Side-chain swaps in a minibinder against a bacterial TfoX domain

The surface that this binder covers on its target, a bacterial TfoX N-terminal domain-containing protein, consists of β-strands and the loops beside them. It is rich in methionine, with aromatic and charged side chains scattered across it. All structures and changes in binding described here come from a computational assessment of predicted interfaces, not from measurement.

Target sequence: MPINEKLNDRVREALAELPHVEEKYMFGGVCYMVNDKMCVGVVGDQLMCRVGEENLEAVQERPGCEQMQMNGRPMKAYVLVSEQGMLTNSDFHFWIDTCLAFNPHAKAAAKRKAK

Starting binder sequence: SEAAREFRREVLRYAQNPLNRMVVAFYMDHLPEQGDPDDPEMRMELEVSRDVLAELAPEDAPFLERFRLD

Here is the predicted structure of the unmutated complex.
Amino acid sequence: MPINEKLNDRVREALAELPHVEEKYMFGGVCYMVNDKMCVGVVGDQLMCRVGEENLEAVQERPGCEQMQMNGRPMKAYVLVSEQGMLTNSDFHFWIDTCLAFNPHAKAAAKRKAK
Amino acid sequence: SEAAREFRREVLRYAQNPLNRMVVAFYMDHLPEQGDPDDPEMRMELEVSRDVLAELAPEDAPFLERFRLD
């Protein structure tokens, strides 16, 4: 299933002024790396948001927000946000801002460096 | 090991849907955050997930180098 190009364009624009952002096309979606850490992704019509475990309780009640799961395994720092969670520009930017606020506290992948 | 083979079957089936492959990639990022970096189950799941994604989507395999534990 192709990604929603309009949604991806919105994310790219929202992150355009930041230093150290990489747009990575992978596994049929797009992952935005901020400071070498996964920050936000686009898969289909949804955002994959790294919000941090502390923020999960605060945001999980929002419309269109579901905790991410890998085949039934919950991922406490991550949510999926559907179109219903991004109906207004303010809603969309809430998710971007939440991801960016968590990013300085995020751990890099098990190995941060490419060889 | 028996746990590794069982997990591999689950992930391989789950990742047949291309949309689920991105979820597996984020799961690999999630695993080291869970506490003990030496947890053998965490390390097994990371390695198996990496191997499955590399098998199903070899064109994206270079990205997976960031998840090597050794």
């Amino acid at each position: 299933m192709p990604i929603n190009e309009k949604l991806n364009d919105r994310v790219r624009e929202a992150l355009a002024e930041l230093p150290h952002v990489e747009e990575k096309y992978m596994f049929g979606g797009v992952c935005y790396m901020v400071n070498d850490k996964m920050c936000v992704g686009v898969v289909g019509d949804q955002l994959m948001c790294r919000v941090g475990e502390e923020n999960l309780e605060a945001v999980q009640e929002r419309p269109g927000c579901e905790q991410m799961q890998m085949n039934g395994r919950p991922m406490k720092a991550y949510v999926l946000v559907s179109e219903q969670g991004m109906l207004t520009n303010s809603d969309f930017h809430f998710w971007i801002d939440t991801c960016l606020a968590f990013n300085p506290h995020a751990k890099a992948a098990a190995k941060r460096k490419a060889k | 090991s028996e746990a590794a083979r069982e997990f591999r079957r689950e992930v391989l089936r789950y990742a047949q849907n291309p949309l689920n492959r991105m979820v597996v990639a984020f799961y690999m990022d999630h695993l080291p955050e869970q506490g003990d970096p030496d947890d053998p189950e965490m390390r097994m799941e990371l390695e198996v997930s990496r191997d499955v994604l590399a098998e199903l989507a070899p064109e994206d395999a270079p990205f997976l180098e960031r998840f090597r534990l050794d």

The binder has 70 residues and four helices. Helix 2 lies across the target's strands, helix 1 meets the target loop bearing Met70 and Arg73, and helices 3 and 4 gather around target Phe27. Each round alters the best design so far, and swaps are carried forward only when they improve on it.

The first round tries H30Q in helix 2, where histidine rests against target Met75 and Tyr78. Predicted affinity is essentially unchanged. Glutamine reaches the same partners and seems an adequate substitute in this setting.

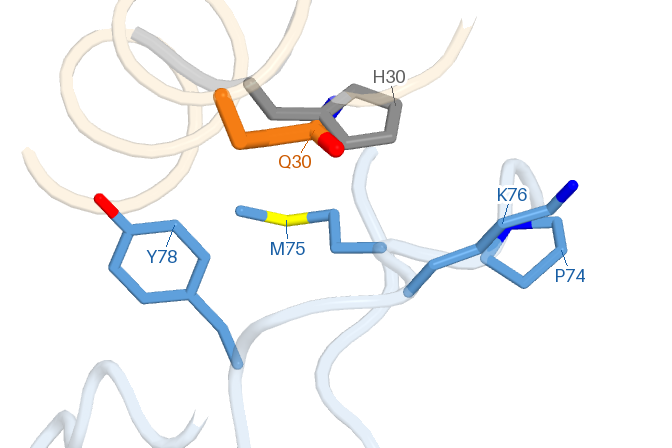
H30Q, with the old side chain in gray, the new one in orange, and target Pro74, Met75, Lys76 and Tyr78 in blue. Each close-up shows one of several predicted models, with close polar atoms joined by dashes; the description keeps to bonds found in a majority of the models.

Further along helix 2, E33K reverses the charge of a glutamate that forms a salt bridge with target Arg50. The predicted effect is neutral. Lysine lies against target Arg50 and Lys107 despite the like charges, which suggests that the original bridge contributes little overall.

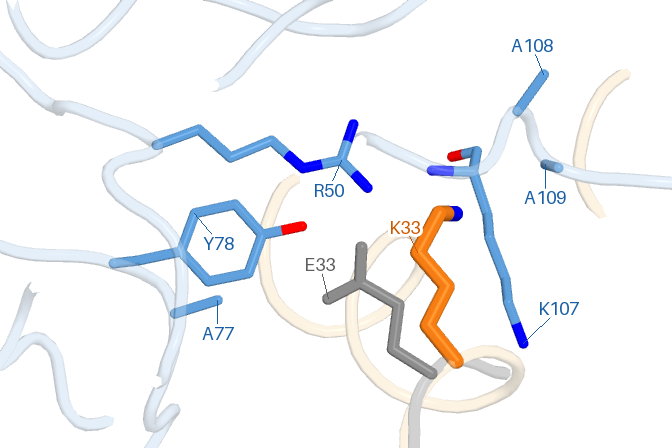
E33K among target residues including Arg50, Tyr78 and Lys107.

E33T replaces that same partner of target Arg50 with a short, uncharged side chain. Predicted affinity rises, and the swap is kept. Threonine gives up the bridge and touches target Lys107, while binder Glu10 gains a hydrogen bond to target Asn71. A compact residue may suit this basic edge better than a long one of either charge, although the contacts do not establish why.

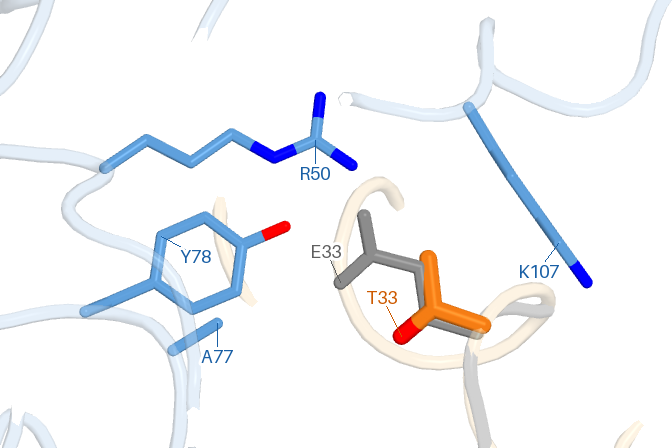
E33T beside target Arg50, Ala77, Tyr78 and Lys107.

A25E/L53I alters residues in helices 2 and 3 that both lean on target Phe27. The predicted effect is negative. Glu25 contacts target Met26 instead, Ile53 has no consistent partner, and binder Phe26 parts from target Tyr78. Either a carboxylate in nonpolar surroundings or the altered shape of isoleucine could be responsible.

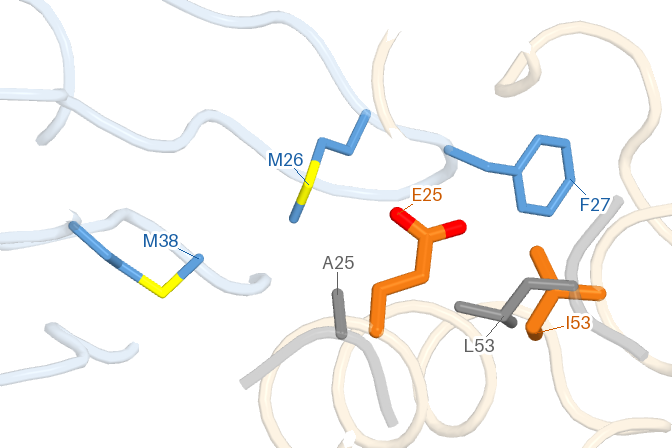
A25E/L53I with target Met26, Phe27 and Met38.

The next round combines D60E/D70L. Asp60, in helix 4, touches target Met26 and Phe27 and hydrogen-bonds to the latter's backbone, while the binder's terminal Asp70 only grazes target Arg112. Predicted affinity falls. Glu60 preserves the aspartate's interactions and Leu70 finds no lasting contact, but binder Val23 and Phe63 lose target Met68 and Met33, respectively. The longer acid may shift the fit, though neither swap can be blamed separately.

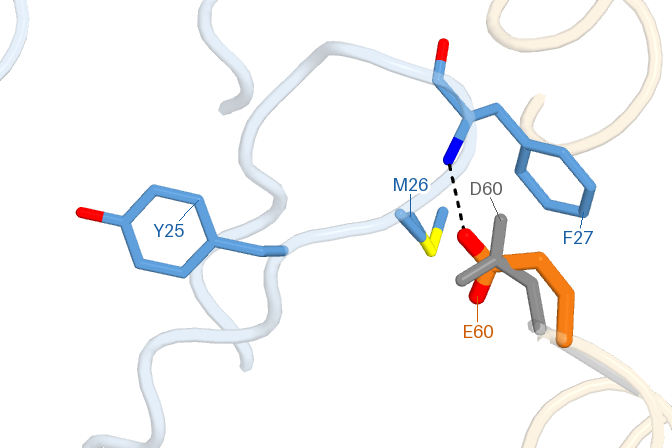
D60E next to target Tyr25, Met26 and Phe27.

L19W enlarges a leucine early in helix 2 that touches target Met1. Predicted affinity holds steady. Tryptophan meets only that same residue, so its extra surface apparently goes unused.

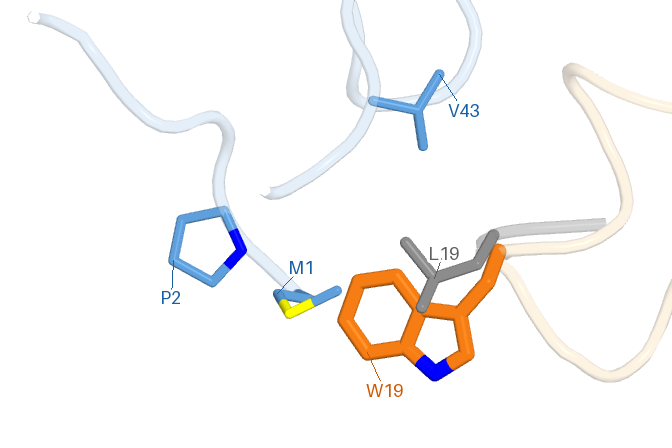
L19W near target Met1, Pro2 and Val43.

In helix 3, E45Y replaces a glutamate that just reaches target Arg73. The predicted effect is negligible. Tyrosine makes equally faint contact, as might be expected at the margin of an interface.

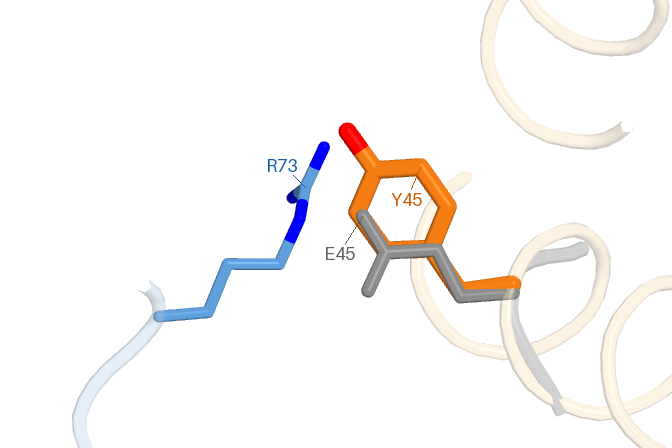
E45Y and target Arg73.

Y14F removes the hydroxyl from a helix 1 tyrosine lying on target Met70 and Asn71. Predicted affinity stays about level. Phenylalanine retains both partners, suggesting that the ring does the work here, and the accompanying loss of the hydrogen bond from binder Glu10 to target Asn71 has no evident cost.

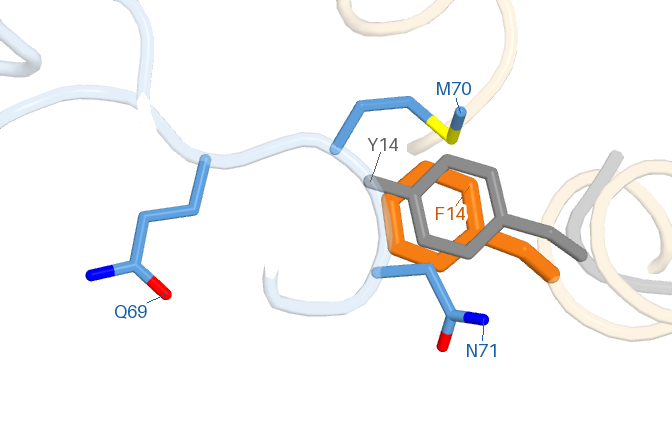
Y14F beside target Gln69, Met70 and Asn71.

D60K puts a long, positive side chain in place of the aspartate bonded to the backbone of target Phe27. Predicted affinity falls. Lysine still touches target Met26 and Phe27 but bonds to the backbone of Tyr25 instead, and binder Phe63 again loses target Met33. Aspartate accepts hydrogen bonds whereas lysine donates them, so a short acceptor probably matches this stretch of backbone better.

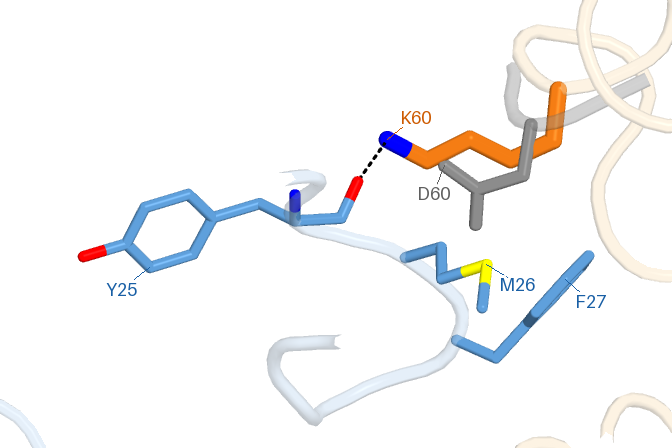
D60K with target Tyr25, Met26 and Phe27.

Y27D exchanges a helix 2 tyrosine that sits against target Met70, Arg73 and Met75. The predicted effect is strongly negative. Aspartate still reaches both methionines and forms a salt bridge with target Arg73, but binder Phe7 separates from target Met70 and Arg73, and binder Glu10 loses its hydrogen bond. The ring likely supports this target loop in a position where helix 1 can meet it, a role that a new charge pair cannot fill.

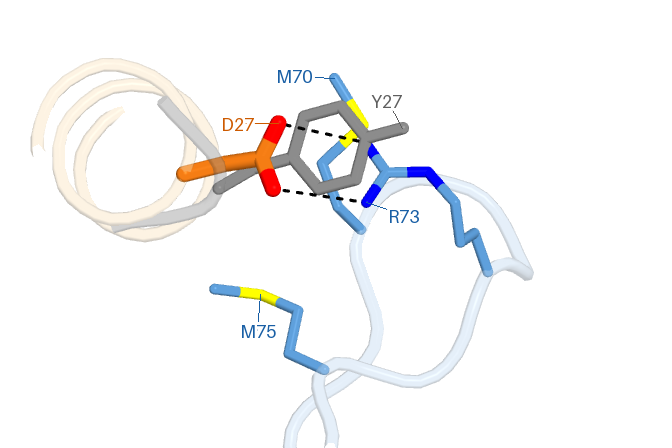
Y27D among target Met70, Arg73 and Met75.

Near the binder's C-terminus, R68E reverses the charge of a loop arginine that brushes target Ala110 and Arg112. There is no appreciable change in predicted affinity. Glutamate merely skims target Ala110 and Lys111, so the sign of the charge appears unimportant.

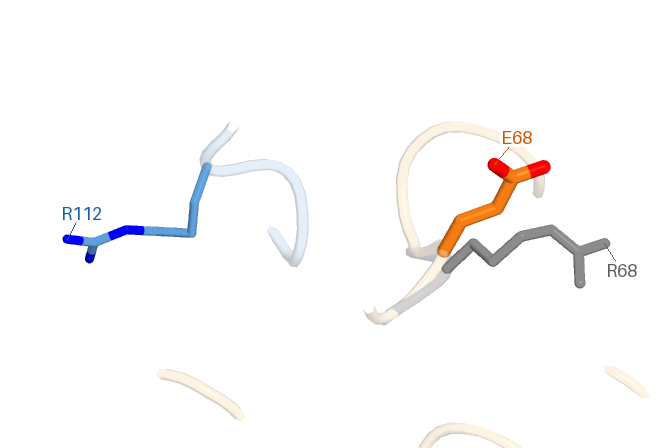
R68E and target Arg112.

E45S shortens the helix 3 glutamate at the fringe of target Arg73. The predicted effect is neutral. Serine makes no persistent target contact, and together with the tyrosine result this implies that the position contributes little.

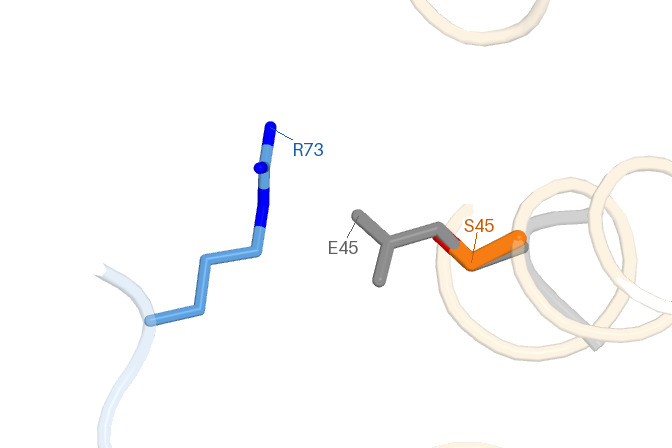
E45S near target Arg73.

V23L lengthens a helix 2 valine that contacts target Met68 and Met70. The predicted effect is positive, and Leu23 joins Thr33 in the best design so far. Leucine keeps target Met68 and trades Met70 for Leu80 on a strand, while binder Tyr14 gains a hydrogen bond to the backbone of target Asn71. The added reach plausibly fills hydrophobic space that valine leaves open.

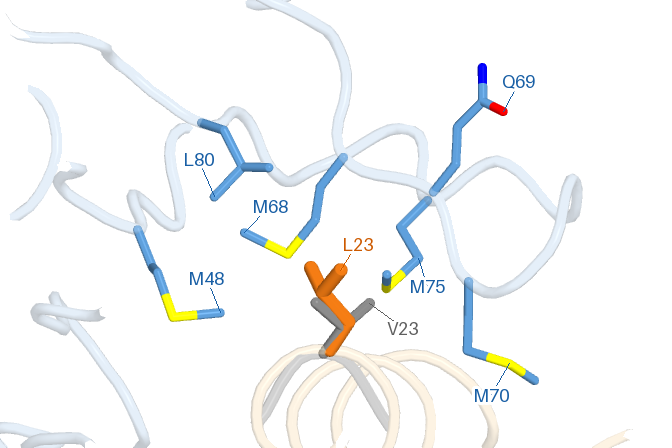
V23L amid target residues including Met48, Met68, Met70 and Leu80.

H30Q is now tried on this updated design, in which histidine touches target Met75 and Tyr78 and also shares a backbone hydrogen bond with the latter. Predicted affinity falls. Glutamine retains only the packing against Tyr78, and binder Leu23 loses target Met68. The same swap is neutral in the first round, so its cost seems to depend on context, perhaps because histidine now has more interactions to lose.

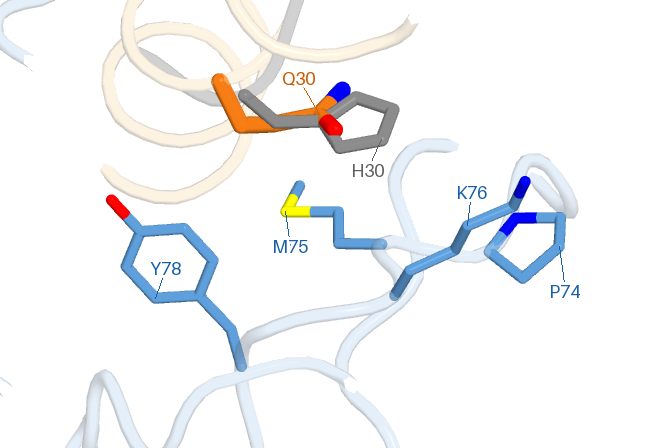
H30Q with target Pro74, Met75, Lys76 and Tyr78.

In helix 1, V11F replaces a valine in glancing contact with target Met70. Predicted affinity falls sharply. Phenylalanine settles against that methionine, but binder Phe7 loses it, and binder His30 loses its hydrogen bond with target Tyr78. The bulky ring may crowd an already occupied patch and displace its neighbours.

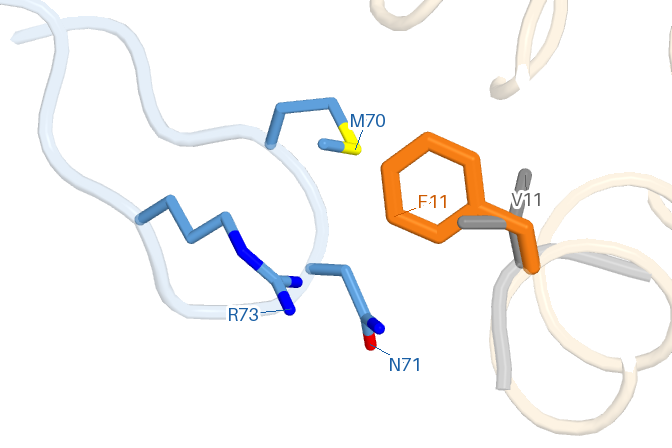
V11F beside target Met70, Asn71 and Arg73.

L19R/A25L changes two helix 2 residues: Leu19, now only lightly touching target Met1, Val43 and Gly44, and Ala25, which rests on target Phe27. Predicted affinity rises, and both swaps are kept. Arg19 lies against target Met1, Leu25 spans target Phe27 and Met38, and binder Asp29 gains a backbone hydrogen bond with target Tyr78. Fuller nonpolar packing by leucine is a reasonable explanation, consistent with the decline when glutamate occupies that position, but neither swap is tested alone.

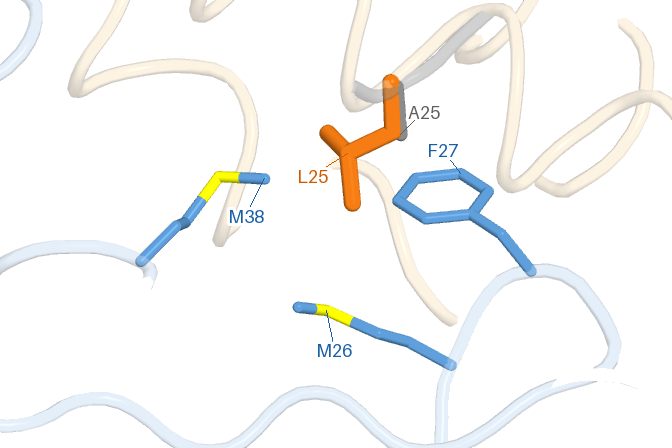
A25L with target Met26, Phe27 and Met38.

R68L makes a hydrophobic residue of the loop arginine, which at this stage just brushes target Ala110. The predicted effect is negative. Leucine scarcely reaches target Lys111, and binder Phe63 loses target Met38. Since glutamate is tolerated here, the position may favor a polar side chain, though its own faint contacts do not explain the decline.

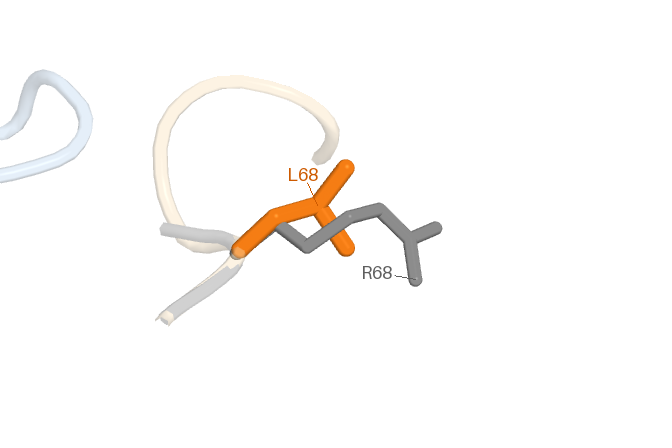
R68L, with no target residue close enough to be drawn.

The best design overall carries L19R/V23L/A25L/E33T. Its predicted affinity is far above that of the starting binder, and its interface is modelled with confidence.

Final binder sequence: SEAAREFRREVLRYAQNPRNRMLVLFYMDHLPTQGDPDDPEMRMELEVSRDVLAELAPEDAPFLERFRLD

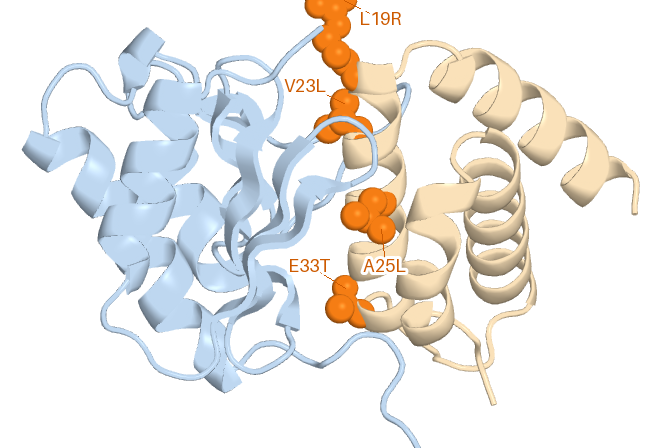
The whole final complex, with the target in pale blue, the binder in pale orange and the side chains that differ from the start as orange spheres.

Against this target, the predictions favor a central helix that covers the methionine-rich strands with well-fitted nonpolar side chains. Binder Met22 and Phe26 lie on the strands, Leu23 reaches target Met48, Met68 and Leu80, and Leu25, introduced together with Arg19, joins binder Leu53, Ala57 and Leu64 around target Phe27. The target loop from Met70 to Met75 is best met by aromatic residues, notably binder Tyr27, accompanied by Phe7, His30 and either tyrosine or phenylalanine at position 14.

Around this core, the predictions favor binder Asp60 as a short acceptor for the backbone of target Phe27, with binder Phe63 covering the nearby methionines, and threonine over glutamate or lysine at position 33. Binder Glu10, Asp29 and Arg66 pair with target Arg73, Arg50 and Asp36, respectively, although no swap tests these bridges. Binder position 45 is permissive, and position 68 accepts either charge.

The predictions argue against trading the ring at binder position 27 for a small acid or adding a bulky ring at 11. Less strongly, they disfavor lysine at 60, leucine at 68, glutamine at 30 once Leu23 and Thr33 are present, and the pairs A25E/L53I and D60E/D70L. A new contact or salt bridge appears to be worth little if it disturbs the packing already in place.